Mutating an antibody Fv against a bacterial STAS domain-containing protein

The target is a bacterial STAS domain-containing protein, with this sequence: MYKLKMDASKNRLYITMVGFFNYEEIKKWSDETIAMTKKLKPGYAVITDISQFKPTTPEGTKEIERVQVYFKTSGVGTGVRVVGDNVLSALQFKRMSVISGYDPINMATLAEAEKLLDSQK

The starting Fv, with heavy chain (HC) and light chain (LC) each numbered sequentially, is: VH: QVQLVQSGAEVKKPGASVKVSCKASGYTFADYITGWFRQAPGQGLEWIGDIKALYGVTNYNEIFKGKATMTADTSTNTAYMELSSLRSEDTAVYYCSRDSLYGYFDYWGQGTLVTVSS VL: DIQMTQRPDSLSASVGDRVTMSCKSSQSYPFGNLLAYAVTWYQQKPGQPPKLLIYWLSTRASGVPDRFSGSGSGTDFTFTISSLQPEDIATYYCQNSLKLPPTFGQGTKVEIK

Computed backbone of the complex, before any changes:
């Protein structure tokens, strides 16, 4: 399951991803994420919480990469990835970041991610 | 069933170019990253760069920028690496390999010996 | 760049011996075990391409015998062959893929006495 939340006052997108997604779920997530991001101003920040996410399939990586390419080309500012102790998902996302050119900062907790982004403005 | 088959050995003179091919089968080539590696005689492995065929996105090791050019043809499931301005130091076996999408390389081509001599 | 240093450069052992070799990264990574899980081990026999043995620090690839194992933490990683066999004569490489460029150790050559 996933949750998308926009905070327009902070120009910030929150993404939470939990468990394993089949291709249909990843596709739905990618389309909705891009649509929501279009409502933000260039220079927006993104927090992606993958602490409970399970690594996806090769087909799923295409959709996550598509979102990351969109962030990169639509003027994302600072990106943060909340990983907790989820090493394998962090590795998969790091590899996709190499392909997409969108390479967010890994952090352990949401609180740390918010503290970082709040300090930049 | 996953297989990477490289083009045959090449003998070149200094200053020439060489283009090595790597034909993939048994998997969806466009969905994966193909990496290229150099191994000089008696030496270890050096990563040259990689390409994701679906996007045409390339990454190069800094020491090979301007030396190596990678392309891919999704219609033939073939990756290519071209080396320009060959020198005797470029004598090596060149490998292609499939990136698992986690940064480790699970299947390798048989290697292509490129010999550069006067 | 992350540099991977292997030791020893070569070793010679008898069939049935336990063989160990080390791989050390030039950098630590403060975030969890991420660096450790980016460590991979390959076997390369003369005239052959490298073969994947161990990925994600300690996971054996399909068809790889139980005698091969990987471990480690921080910047220090170990590859072990619990009982050396004649077919294990090869050079062994560690690899790190946490950052570009992915880098390999210089290799450890294993021979039979």
């Amino acid at each position: 399951m996933y949750k998308l939340k926009m905070d327009a006052s902070k120009n910030r997108l929150y993404i939470t991803m939990v468990g394993f997604f089949n291709y249909e779920e990843i596709k739905k997530w990618s389309d909705e994420t891009i649509a929501m991001t279009k409502k933000l101003k260039p220079g927006y920040a993104v927090i992606t919480d993958i602490s409970q996410f399970k690594p996806t399939t090769p087909e799923g990586t295409k959709e996550i990469e598509r979102v990351q390419v969109y962030f990169k080309t639509s003027g994302v500012g600072t990106g943060v990835r909340v990983v907790g102790d989820n090493v394998l998902s962090a590795l998969q996302f790091k590899r996709m970041s190499v392909i997409s050119g969108y390479d967010p900062i890994n952090m352990a907790t949401l609180a740390e991610a918010e503290k970082l982004l709040d300090s930049q403005k | 069933q996953v297989q990477l088959v490289q083009s045959g050995a090449e003998v070149k003179k200094p200053g020439a170019s060489v283009k090595v091919s790597c034909k993939a089968s048994g998997y969806t080539f466009a969905d994966y990253i193909t990496g290229w590696f150099r191994q000089a005689p008696g030496q270890g492995l050096e990563w040259i760069g990689d390409i994701k065929a679906l996007y045409g996105v390339t990454n190069y090791n800094e020491i090979f920028k301007g030396k190596a050019t990678m392309t891919a043809d999704t219609s033939t499931n073939t990756a290519y690496m071209e080396l320009s301005s060959l020198r005797s130091e470029d004598t090596a076996v060149y490998y292609c390999s499939r990136d698992s999408l986690y940064g480790y390389f699970d299947y390798w081509g048989q290697g292509t010996l490129v010999t550069v001599s006067s | 760049d992350i540099q991977m240093t292997q030791r020893p450069d070569s070793l010679s052992a008898s069939v049935g011996d336990r063989v160990t070799m080390s791989c050390k990264s030039s950098q630590s990574y403060p975030f969890g075990n991420l660096l450790a899980y980016a460590v991979t081990w390959y076997q390369q026999k003369p005239g052959q391409p490298p073969k994947l043995l161990i990925y994600w620090l300690s996971t054996r690839a399909s068809g790889v015998p139980d005698r091969f194992s990987g471990s480690g933490s921080g910047t220090d990683f170990t590859f072990t062959i619990s009982s050396l066999q004649p077919e294990d004569i090869a050079t062994y490489y560690c690899q790190n893929s946490l950052k570009l460029p992915p880098t390999f150790g210089q290799g450890t050559k294993v021979e039979i006495k």

Every structure and binding outcome here is a prediction, with no affinity measurement behind it.

The first candidate, LC G32L in CDR-L1, is predicted to be advantageous. The glycine has no steady contact, whereas leucine packs against target V83, D85 and V87, where a loop runs into a helix. Nonpolar bulk probably helps by covering the two valines. HC Y102 also gains contact with target L91, and LC L98 with target K94. This becomes the parent sequence.

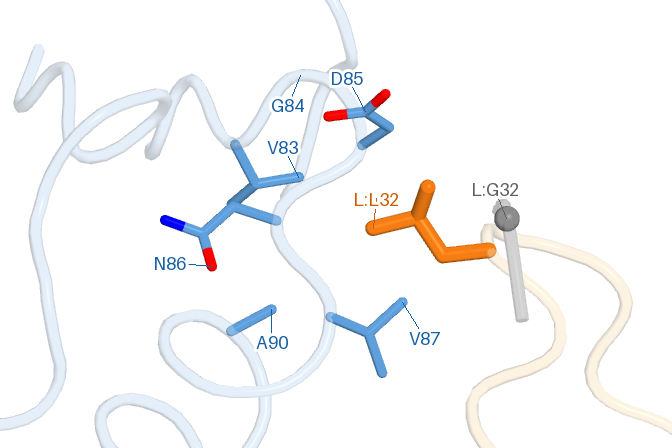
LC G32L beside target V83, D85, V87 and their neighbors, with the old side chain gray, the new one orange and target residues blue. Throughout, dashed lines are the polar contacts of just the one model drawn; only those that persist from model to model count as bonds in the text.

LC Y37W, also in CDR-L1, is predicted to be tolerated, ranking about level with the parent. Tyrosine rests on target V87, and the larger tryptophan reaches L88 too. HC Y55 picks up target E65, but HC D31 loses its salt bridge to target K62. These changes may offset each other, and the parent is kept.

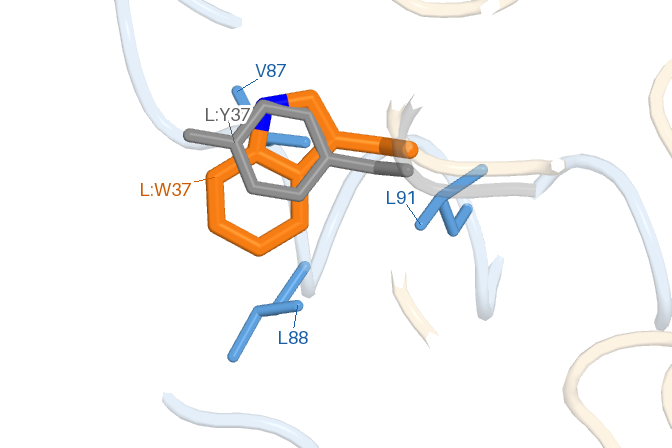
LC Y37W with target V87, L88 and L91.

With HC G103Y in CDR-H3, computed binding goes down sharply. The glycine only grazes target R95, and the tyrosine variant cannot be placed on the target with confidence. The ring may be too large here, or the loop may need glycine's flexibility.

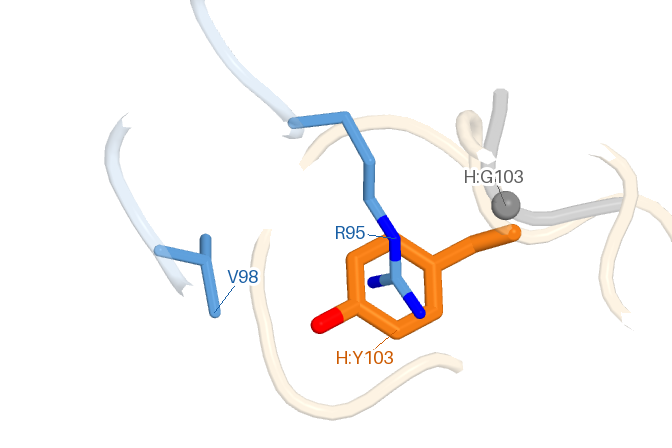
HC G103Y laid onto the parent's pose, with target R95 and V98.

HC G103R ranks lower than the parent. The Fv adopts a different pose, in which the arginine lies against target K94 and V98 and forms a salt bridge with target D103. A positive charge beside target R95 may disfavor the original arrangement, and the new contacts apparently do not compensate.

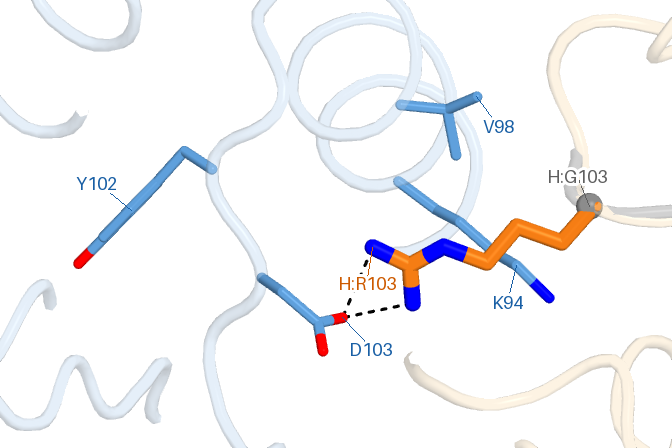
HC G103R with target K94, V98, Y102 and D103, the parent laid onto the new pose.

HC G103L leaves computed binding essentially unchanged. Leucine packs against target R95, and HC K52 and Y55 gain contact with target I99, while LC L32 slips off target V87. So glycine is not indispensable, and an uncharged, nonaromatic side chain can fit. With no net gain, the parent stays.

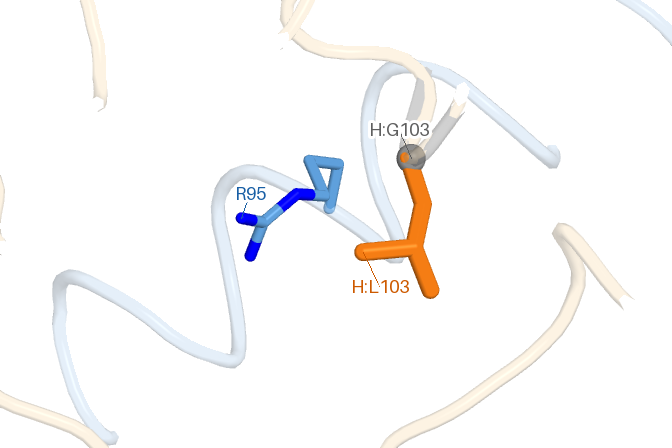
HC G103L next to target R95.

LC Y37M ranks about the same as the parent and is not carried forward. Methionine lies on target V87 just as tyrosine does. Together with the tryptophan result, this suggests that nonpolar coverage matters more here than a ring or hydroxyl.

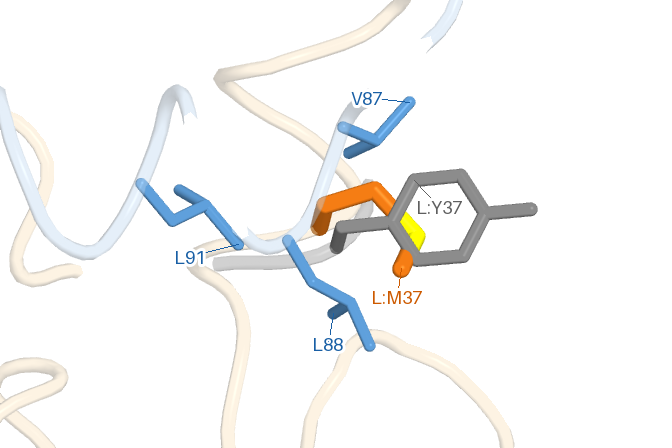
LC Y37M with target V87, L88 and L91.

The combination of HC Y32F, HC G103V and LC Y37R is predicted to be severely damaging. In the parent, these positions respectively meet target P58, skim R95 and cover V87, but the variant has no reliable pose. Arginine on a nonpolar patch is one plausible problem, and a beta-branched valine in the loop is another. None of the mutations is tested alone, so blame cannot be assigned.

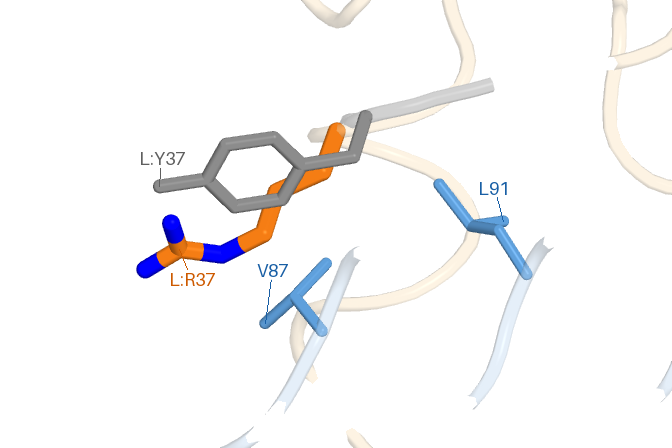
LC Y37R laid onto the parent's pose, with target V87 and L91.

HC D99N in CDR-H3 underperforms in silico by a wide margin. Aspartate forms a salt bridge with target R95, while the neutral asparagine just brushes V98 in a shifted pose. HC D50 also loses its bridge to R95, HC D31 its bridge to K62, and HC Y32 its contact with P58. New hydrogen bonds, from HC Y55 to target E65 and HC N59 to target K72, do not rescue it, nor does HC I33 reaching V98. Since the two side chains are similar in size, the charge probably anchors the pose.

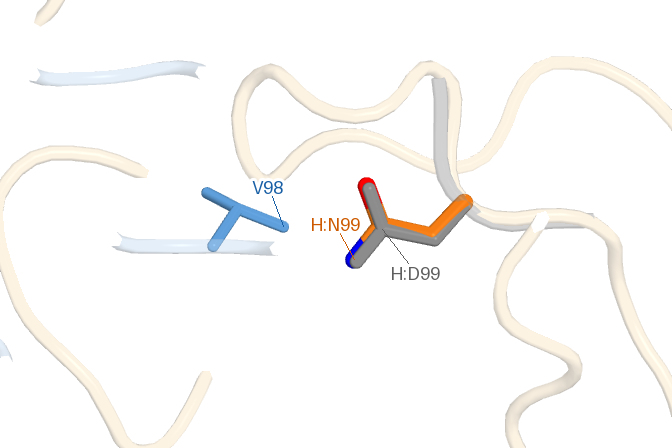
HC D99N with target V98, the parent laid onto the new pose.

LC L34Y in CDR-L1 is predicted to weaken binding greatly. Leucine sits against A90 and L91 on a target helix, and with tyrosine no dependable complex emerges. A long, rigid ring with a polar tip may not fit this nonpolar spot.

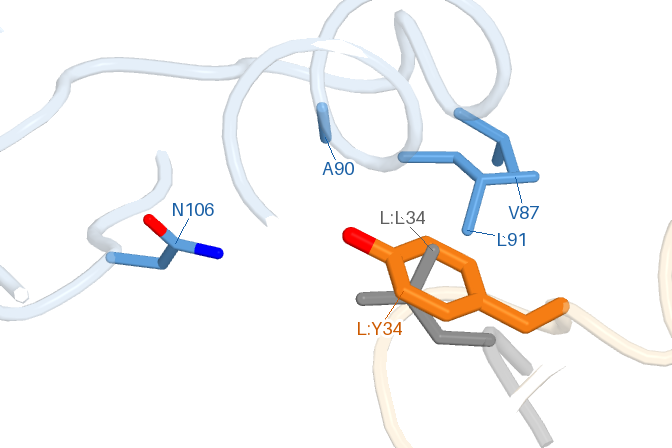
LC L34Y with target V87, A90, L91 and N106.

Nearby, LC F31V ranks far lower than the parent. Phenylalanine spreads across target V83, N106, M107 and A108, a surface of strand and loop, and the valine variant has no trustworthy placement. Valine is hydrophobic too, so the likely problem is the loss of the ring's reach and flat face.

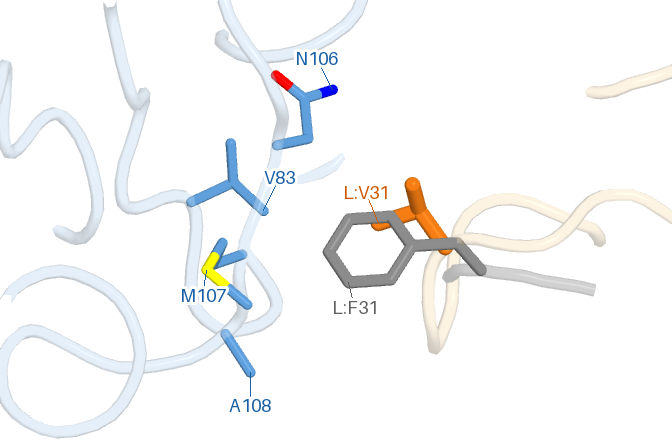
LC F31V with target V83, N106, M107 and A108.

For LC L98E in CDR-L3, computed binding goes down. Leucine packs against target K94, but glutamate hardly reaches it and forms no salt bridge. LC L32 also loses target V87. Lysine has a long hydrocarbon stem, and covering it seems more useful here than offering an opposite charge.

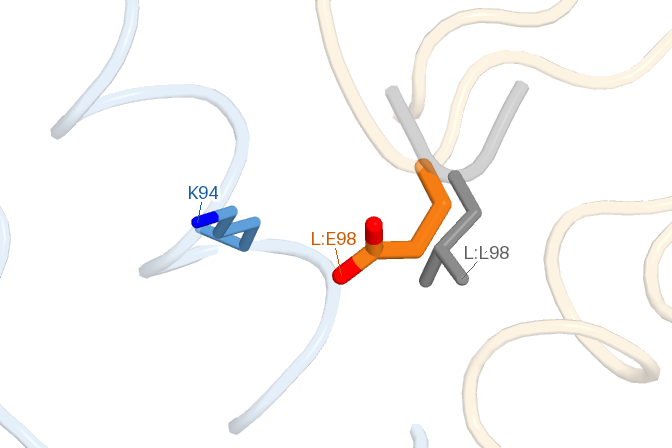
LC L98E next to target K94.

HC T58I in CDR-H2 outperforms the parent in silico. Threonine makes no lasting contact, while isoleucine packs on target I99. The mutation keeps the branched shape but trades a hydroxyl for more hydrocarbon, which plausibly suits this nonpolar part of the helix. The bridge from HC D31 to target K62 is lost, suggesting it is dispensable. This is the new parent sequence.

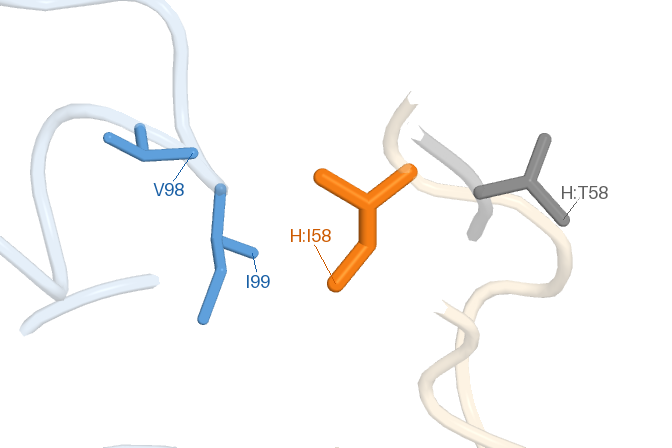
HC T58I with target V98 and I99.

LC L34A is predicted to be highly damaging. In the current parent the leucine contacts target V87 and L91, and trimming it to alanine leaves the pose uncertain. With tyrosine also faring poorly, the site appears to need a close fit from a medium-sized nonpolar side chain.

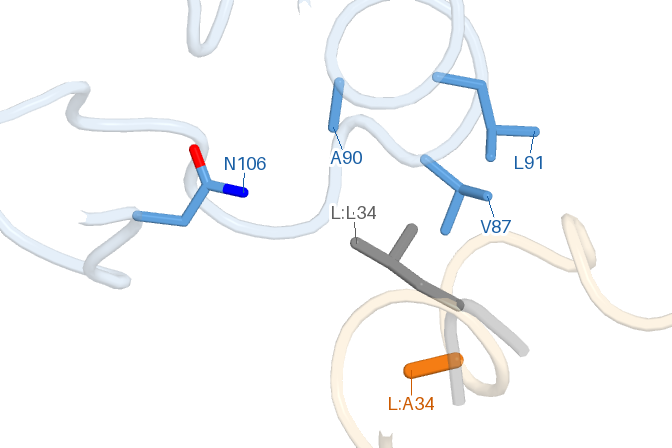
LC L34A laid onto the parent's pose, with target V87, A90, L91 and N106.

HC G103D is predicted to weaken binding. Where glycine scarcely meets target R95, aspartate packs against it and forms a salt bridge, and HC K52 and V57 gain contact with target I99. These contacts do not explain the drop. One possibility is that another acid is costly to bury when HC D50 and D99 already pair with R95.

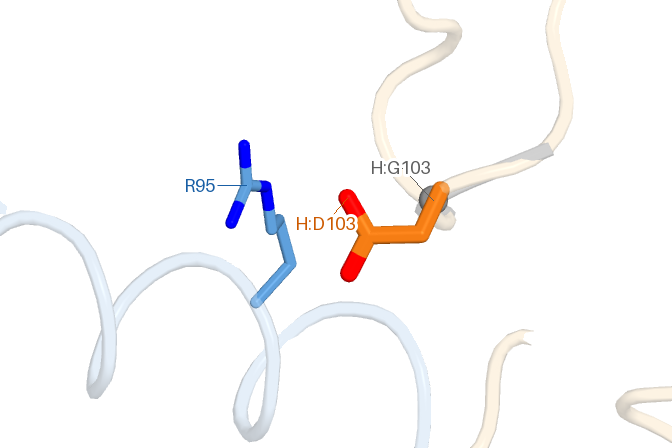
HC G103D next to target R95.

Together, HC D31M, HC L101G and LC Y37W rank higher than the parent and are carried forward. In CDR-H1, D31 touches target P58 and sits near the like-charged E59, whereas methionine packs along K62, probably relieving repulsion. In CDR-H3, glycine gives up leucine's contact with target P58 and only skims Q92 and R95. The tryptophan again extends coverage from target V87 to L88. It made no clear difference alone in an earlier parent, and the other mutations are not tested separately, so the gain belongs to the set.

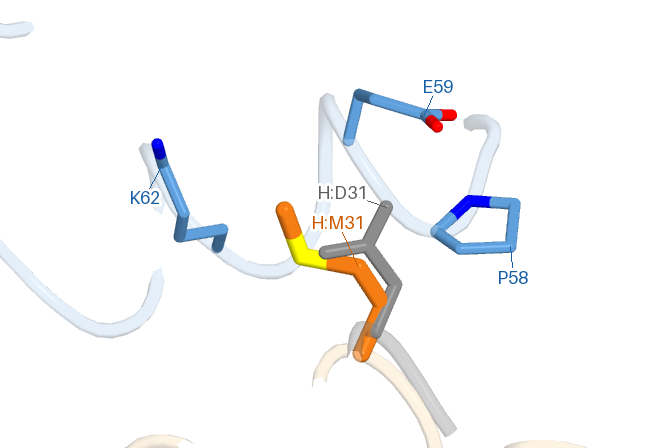
HC D31M with target P58, E59 and K62.

The best design overall carries LC G32L and Y37W with HC D31M, T58I and L101G. It ranks far above the start, and its predicted interface is moderately confident. Its sequence is: VH: QVQLVQSGAEVKKPGASVKVSCKASGYTFAMYITGWFRQAPGQGLEWIGDIKALYGVINYNEIFKGKATMTADTSTNTAYMELSSLRSEDTAVYYCSRDSGYGYFDYWGQGTLVTVSS VL: DIQMTQRPDSLSASVGDRVTMSCKSSQSYPFLNLLAWAVTWYQQKPGQPPKLLIYWLSTRASGVPDRFSGSGSGTDFTFTISSLQPEDIATYYCQNSLKLPPTFGQGTKVEIK

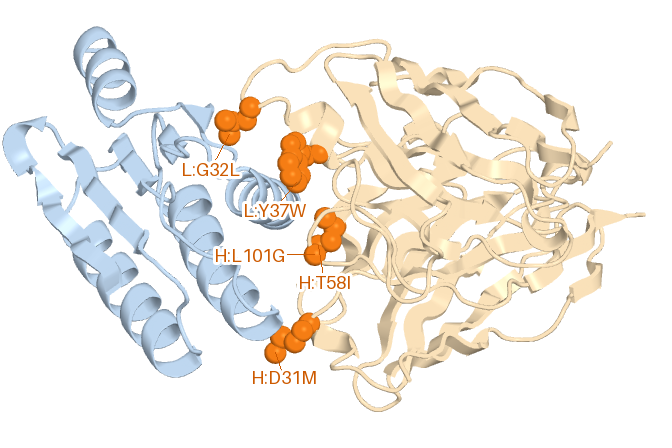
The whole final complex, with the target pale blue, the binder pale orange and side chains that differ from the start as orange spheres.

For this target, the predictions favor an acidic anchor within a broad nonpolar interface. Keep HC D99 on target R95, with HC D50 alongside it. On the target surface around V83, V87, L91 and M107, they favor a broad ring at LC 31 and leucines at LC 32 and 34, while LC 37 accepts tyrosine, tryptophan or methionine. Further along the helix, they favor nonpolar side chains, with LC L98 against target K94 and HC I58 against V98 and I99. The final model also pairs HC K52 and Y55 with target E65, though neither position is varied.

The predictions argue against neutralizing HC D99, shrinking LC F31, or making LC L34 much larger or smaller. At HC 103, they favor glycine or leucine over tyrosine or a charged residue. A charged target residue does not automatically call for an opposite charge, since acids added beside K94 and R95 both lower computed binding.